Changing a nanobody against a Myxococcales DUF2489 protein

The target, a DUF2489 domain-containing protein from Myxococcales: MAEVPPTIRMQLCIEDVLRNRVPLFDGVERLLGISEQVPELARDRDLRKLAELLAQVEHLPIGAARAHWQREALHRVDRELMELERRHQDAVFYACRRLQDALGRLLA

The starting nanobody: QVQLQESGGGLVQPGGSLTLSCAASGYTLDIFADGWFRQAPGKENEGVAAIGSILGRTTYADSVKGRFTISRDNAKDTVYLRMNSLKPEDTAIYYCASKRLDPETGEAIFYWGQGTQVTVSS

Predicted complex (target, then binder):
């Protein structure tokens, strides 16, 4: 029923990121995961940039991992995460918009 | 499917040291992050330390900062927790966890080990 092609799932994920519907790096992580199913983008420069940006926060509990951390640690994590999101949001959005164009070409 | 196996737990005197290891086996997946968690009797599971797979950046619970060190050997697909200056309050079952990318679905998923007991007592 829900056999949506990975290219379409990437487009939906990008929309979620650009519309602030999900936390920035949760969205980047999901997008990179889906992209593994699109070999045409294996060397895409914007995906590579997104992976570099995600590496900045891989040590921080995001998403479901947060349930396992004490409030004191999450308080510090959230301050650091907010700073990294603020620092990198423009670069993420730029890469996402360029990737949107590339996906449009693949689907044409 | 990834399987995680902890080792290195045991009984140690206060002030002592232990090093825990967590070896991954099964599917070869891209690693996003590894972590150590612990559960003391009657308490909720709590995060102890986490390490990112690419830059090696780390995060620690306040209660272990300065005493515990997480590290990773990518060649062995093994994560370590070096625990120094151990206190009775560190007594718990320690679990390793790994966040990996599923190559079939592209989604990040969490794997958990079975746990290893650490007891700090005189």

The site was largely helical, with an intervening loop. The nanobody's CDR2 lay against target residues Ala55, Gln56, Glu58 and His59, while its framework met target His68, Trp69, Gln70 and Arg76. CDR3 reached target Glu29 and Ala65. Numbering runs sequentially along each chain, not by an antibody scheme. Every structure and every effect on binding described here came from computation, and none from experiment.

1. Ile51Phe/Gly106Ser/Phe110Gly made the modelled interaction far weaker than that of the starting nanobody, which remained the working design. Binder Phe110 had rested on target Ala65, while binder Ile51 and Gly106 had only grazed the target. Losing a ring or crowding a tight spot could have been responsible, but the candidate could not be placed reliably on the target.

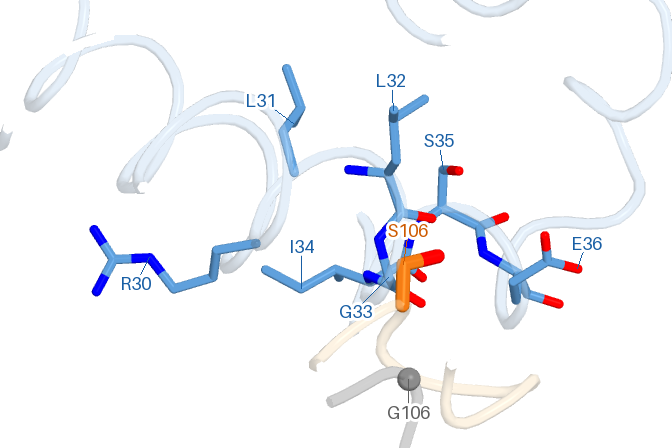
Gly106Ser, laid onto the earlier pose near target Gly33 and Ile34, with the old side chain gray, the new one orange and target residues blue. Each close-up shows one of several predicted models, with close polar atoms joined by dashes; the discussion ignores those that don't recur across predictions.

2. Ile54Val, in CDR2, was predicted to strengthen binding and entered the working design. The binder's isoleucine had packed against target Ala55 and Glu58. Valine, one carbon smaller, kept the Ala55 contact and exchanged the packing on Glu58 for a backbone hydrogen bond. The shorter side chain may have let the loop settle more comfortably.

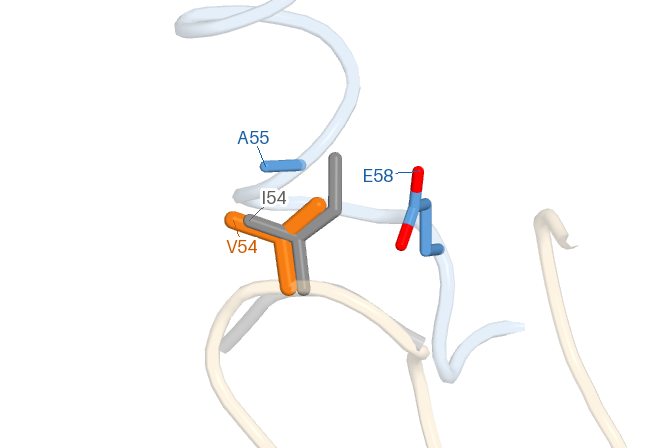
Ile54Val beside target Ala55 and Glu58.

3. Thr58Val/Thr59Lys/Glu104Val underperformed badly in silico and was dropped. Binder Thr59 had hydrogen-bonded to the backbone of target His59 and touched target Trp69. Lysine reached target Leu60 and Trp69 but lost that bond and put a positive charge near target Arg76, a plausible source of repulsion. Binder Tyr60 also lost its backbone bond to that arginine. Binder Val58 remained peripheral, and Val104 gained a backbone bond to target Arg9.

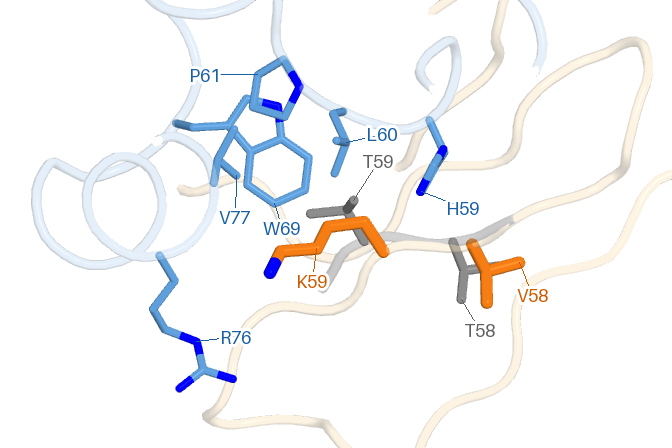
Thr59Lys and Thr58Val near target His59, Leu60, Trp69 and Arg76.

4. Ser53Thr/Thr59Glu/Phe110Tyr was much less likely to bind, by the model, and was not kept. Binder Glu59 formed a salt bridge with target Arg76 but also approached target Glu80, so attraction came paired with repulsion. Binder Thr53 retained only the backbone hydrogen bond to target Glu58, Tyr110 held target Ala65 but lost Ala64, and binder Phe37 came off target Trp69. With these losses alongside it, the glutamate could not be blamed alone.

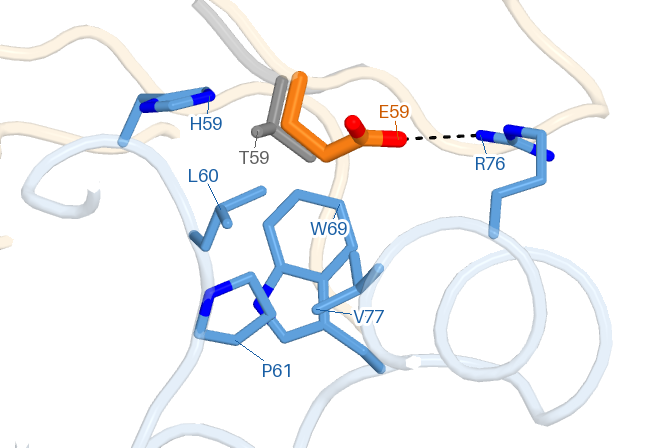
Thr59Glu among target Trp69, Arg76 and Val77.

5. Glu104Asp, in CDR3, was expected to reduce affinity, so the working design stood. The binder's glutamate had merely brushed target Gln37. Aspartate kept the charge on a shorter arm and made a backbone hydrogen bond to target Arg9, while binder Phe110 lost its contact with target Ala64. A shift of the loop may have cost more than the new bond returned.

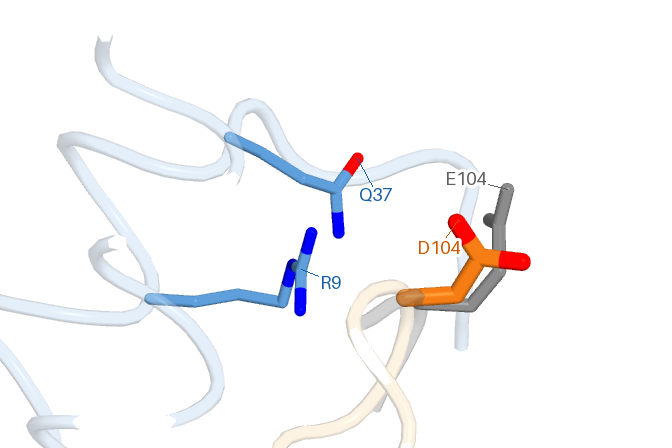
Glu104Asp with target Arg9 and Gln37.

6. Arg57Lys left the modelled interaction about as strong as before and was not adopted. The binder's arginine had packed on target Gln56 and His59, hydrogen-bonding to both the side chain and backbone of Gln56. Lysine preserved everything but the bond to the backbone, suggesting that either long, basic residue could serve at this CDR2 position.

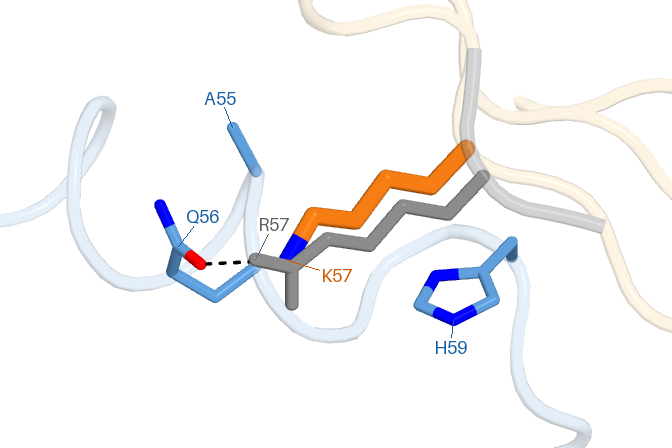
Arg57Lys against target Gln56 and His59.

7. Asp30Gly/Gly52Glu/Phe110Arg was predicted to weaken binding sharply and was discarded. No dependable complex emerged, so only the old contacts offered clues. Removing binder Asp30 should have relieved repulsion from target Glu36. However, binder position 52 received an acid beside target Glu58, and a charged side chain replaced the binder ring that had covered target Ala64 and Ala65.

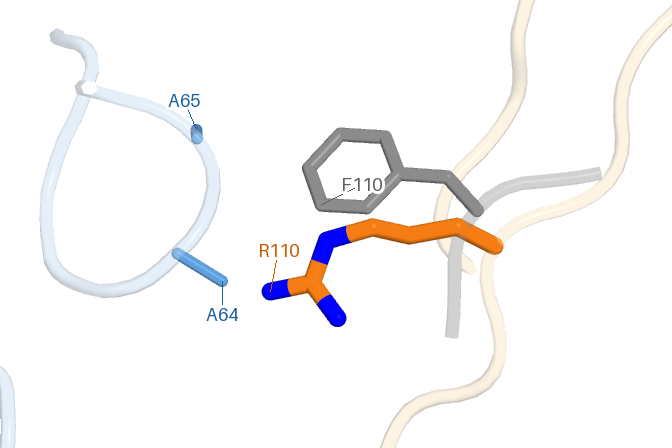
Phe110Arg, overlaid on the earlier pose beside target Ala64 and Ala65.

8. With Gly52Pro alone, the modelled interaction became much weaker, and the glycine stayed. It had made only glancing contact with target Glu58 and His59, yet replacing it left the binder's placement uncertain. Proline adds bulk and restricts the backbone, so CDR2 may have needed either the space or the conformations that glycine allows.

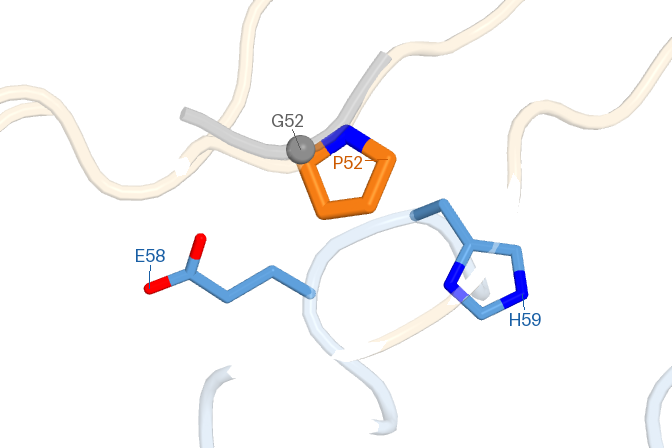
Gly52Pro, superimposed on the earlier pose near target Glu58 and His59.

9. Gly52Ala/Pro103Trp/Gly106Ser was expected to reduce affinity greatly and was set aside. Again the model found no convincing arrangement. Binder Pro103 had skimmed target Gln37, and binder Gly106 had lain close to the helix bearing target Gly33 and Ile34. All three changes added bulk, and two removed glycines, so crowding or altered loop shape was plausible.

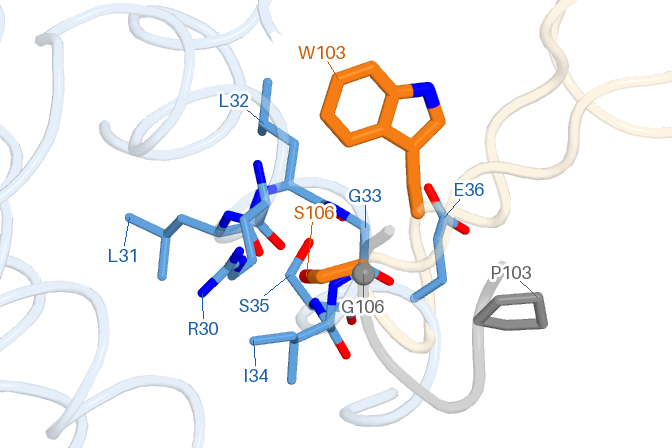
Gly106Ser and Pro103Trp, placed on the earlier pose along the target helix from Arg30 to Glu36.

10. Thr58Val/Pro103Leu/Gly106Glu fell far short of the working design in silico and went no further. The original binder residues had touched the target only lightly, and the new complex was too uncertain to read. As in candidate 9, CDR3 lost both a proline and a glycine, which may have shaped the loop more than they gripped the target.

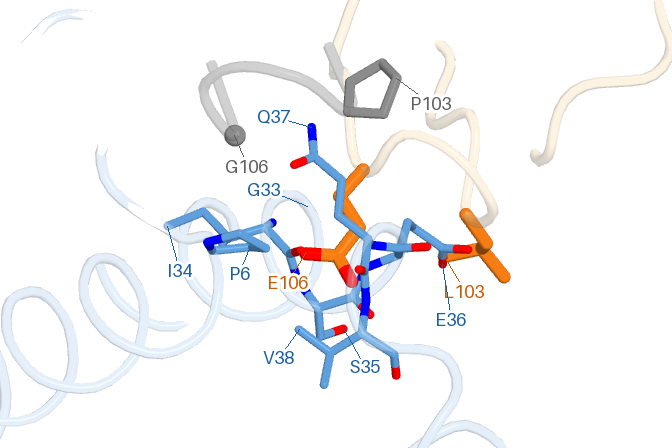
Gly106Glu and Pro103Leu, laid onto the earlier pose near target Gly33, Ile34 and Gln37.

11. Leu55Ile/Glu104Gly/Thr105Trp was far less likely to bind, by the model, and was not carried forward. Binder Ile55 kept leucine's contacts with target Ala55 and Gln56. Binder Gly104 made a backbone hydrogen bond to target Arg9, and Trp105 packed against that arginine, which threonine had scarcely reached. Binder Arg57 stopped packing on target Gln56, but the contacts did not explain so large a decline.

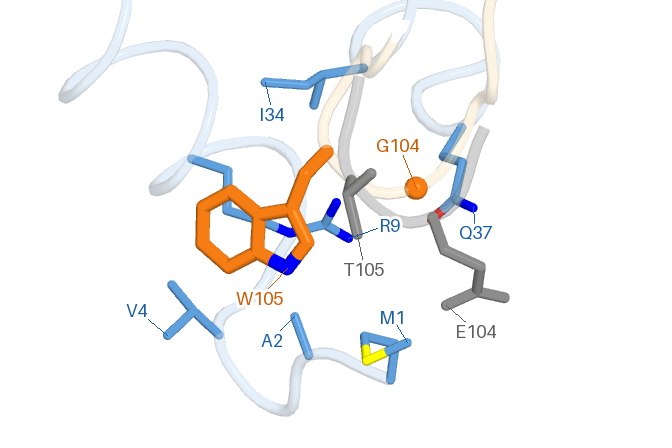
Thr105Trp and Glu104Gly near target Arg9, Ile34 and Gln37.

12. Asp34Ile, in CDR1, made no appreciable difference to predicted binding, and the aspartate was retained. Neither side chain touched the target consistently. Elsewhere, binder Lys99 gained a hydrogen bond to the backbone of target Ile62, and binder Leu101 met target Arg30. Binder Leu55 and Arg57 lost packing on target Ala55 and Gln56, respectively, so the indirect effects may have cancelled.

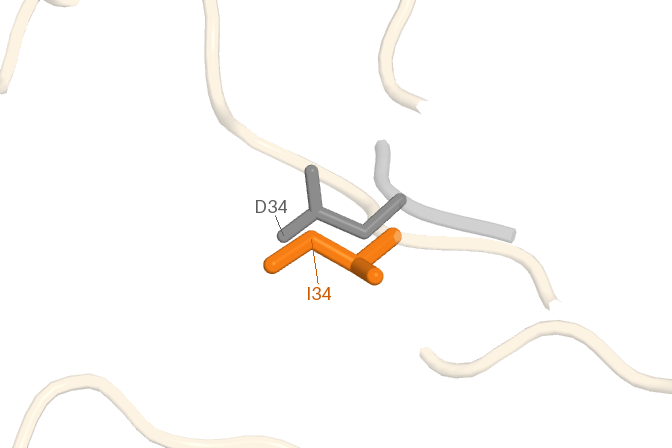
Asp34Ile, with no target residue near enough to be drawn.

13. Asp30Arg/Phe32Leu/Glu104Asp was expected to enhance affinity and became the working design. In CDR1, binder Arg30 turned repulsion from target Glu36 into a salt bridge, and binder Leu101 also came to rest on that glutamate. Binder Leu32 gave up phenylalanine's contact with target Leu54, Asp104 stayed marginal, and binder Ser53 and Val54 lost backbone bonds to target Glu58. Since Glu104Asp had underperformed in silico alone, the charge reversal was the likeliest benefit, though it was never isolated.

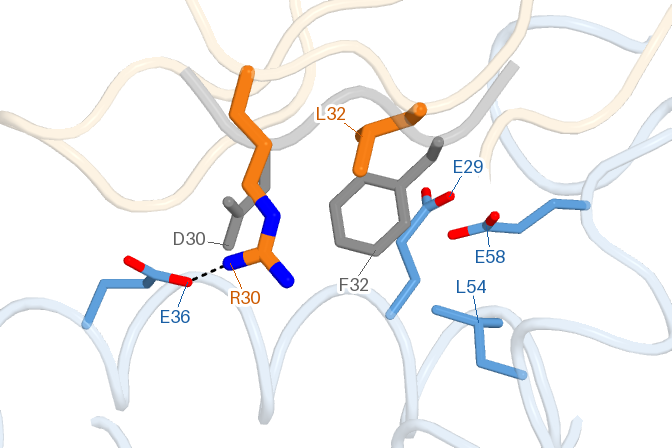
Asp30Arg and Phe32Leu with target Glu29, Glu36, Leu54 and Glu58.

14. Leu29Asn/Thr59Phe/Leu101Asn outperformed the working design in silico and replaced it. Binder Thr59 had touched target His59 and Trp69 and, in that design, hydrogen-bonded to target Arg76. Phenylalanine traded the bond for broad packing on target His59, Leu60, Pro61, Trp69, Ala73, Arg76 and Val77, a largely nonpolar pocket well suited to a ring. Binder Asn101 stayed on target Gly33 and hydrogen-bonded to Glu36, which leucine had only packed against. Binder position 29 made no lasting contact either way. Filling the pocket probably helped, but the credit belonged to the set.

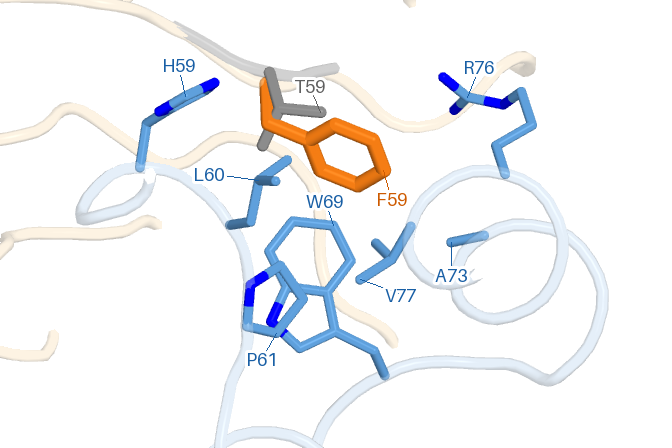
Thr59Phe surrounded by target His59, Leu60, Pro61, Trp69, Ala73, Arg76 and Val77.

15. Ala50Leu was predicted neither to strengthen nor to weaken binding, and it was left out. The binder's alanine had touched target Trp69, and leucine additionally reached target His59, Leu60 and Pro61, all already contacted by binder Phe59. Binder Asn45 gained a hydrogen bond to target His68, but binder Gly47 and Asn101 lost theirs to target Gln70 and Glu36. The extra packing was apparently redundant or offset.

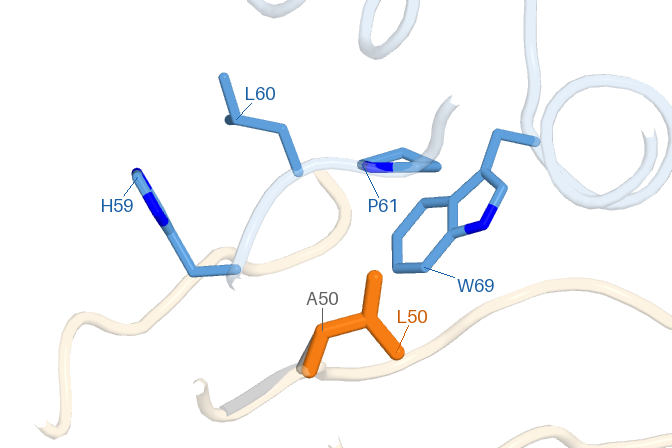
Ala50Leu beside target His59, Leu60, Pro61 and Trp69.

16. Under Arg30Phe/Ser53Met/Gly106Ala the modelled interaction got weaker, and the working design was unchanged. Binder Phe30 still lay on target Glu36 but could not form a salt bridge, and Met53 lost serine's backbone bond to target Glu58. Binder Ala106 packed on target Gly33 and Gln37, while binder Asn101 and Thr105 lost hydrogen bonds to target Glu36 and Arg9. New packing seemingly failed to repay the lost polar contacts.

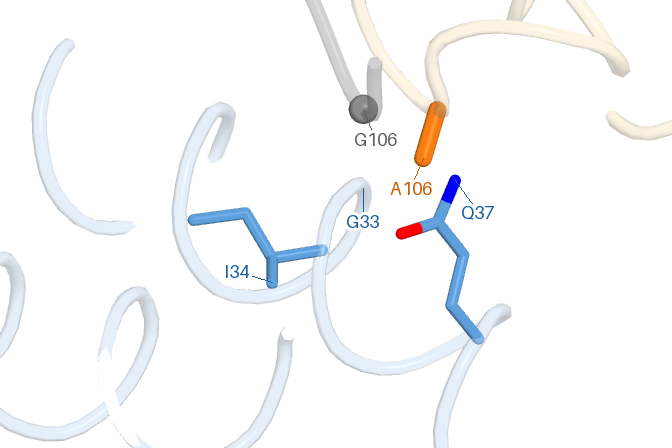
Gly106Ala against target Gly33, Ile34 and Gln37.

Candidate 14 was the best design overall, with a confidently modelled interface and far stronger predicted binding than the starting nanobody. It carried Leu29Asn/Asp30Arg/Phe32Leu/Ile54Val/Thr59Phe/Leu101Asn/Glu104Asp.

The final sequence: QVQLQESGGGLVQPGGSLTLSCAASGYTNRILADGWFRQAPGKENEGVAAIGSVLGRTFYADSVKGRFTISRDNAKDTVYLRMNSLKPEDTAIYYCASKRNDPDTGEAIFYWGQGTQVTVSS

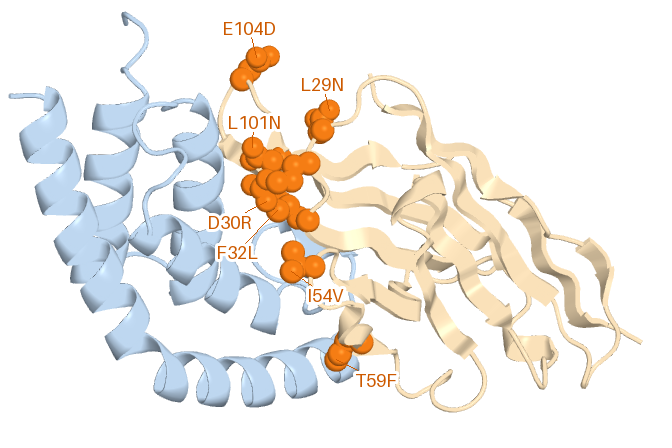
The final complex, with the target pale blue, the binder pale orange and side chains that differ from the start as orange spheres.

The predictions favored an aromatic ring at binder position 59, in the pocket around target Trp69, and a compact valine at binder position 54, against target Ala55. Around target Glu36 they favored a positive charge at binder position 30 and a hydrogen-bonding amide at 101. Only the valine's benefit was shown by a lone change. Binder position 57 accepted either arginine or lysine beside target Gln56.

The favored design also kept binder Phe37 and Trp112 on target His68, and binder Phe110 on target Ala64 and Ala65. Salt bridges joined binder Asp62, Lys99 and Glu107 to target Arg76, Glu29 and Arg30, respectively.

The clearest thing to avoid, by the model, was proline in place of binder Gly52. Other replacements of binder Gly52, Pro103, Gly106 or Phe110, and either charge at binder position 59, appeared only in combinations predicted to weaken binding, so they warranted caution rather than individual blame. Overall, the predictions favored filling the nonpolar pocket and matching nearby charges while preserving the residues that probably shaped the loops.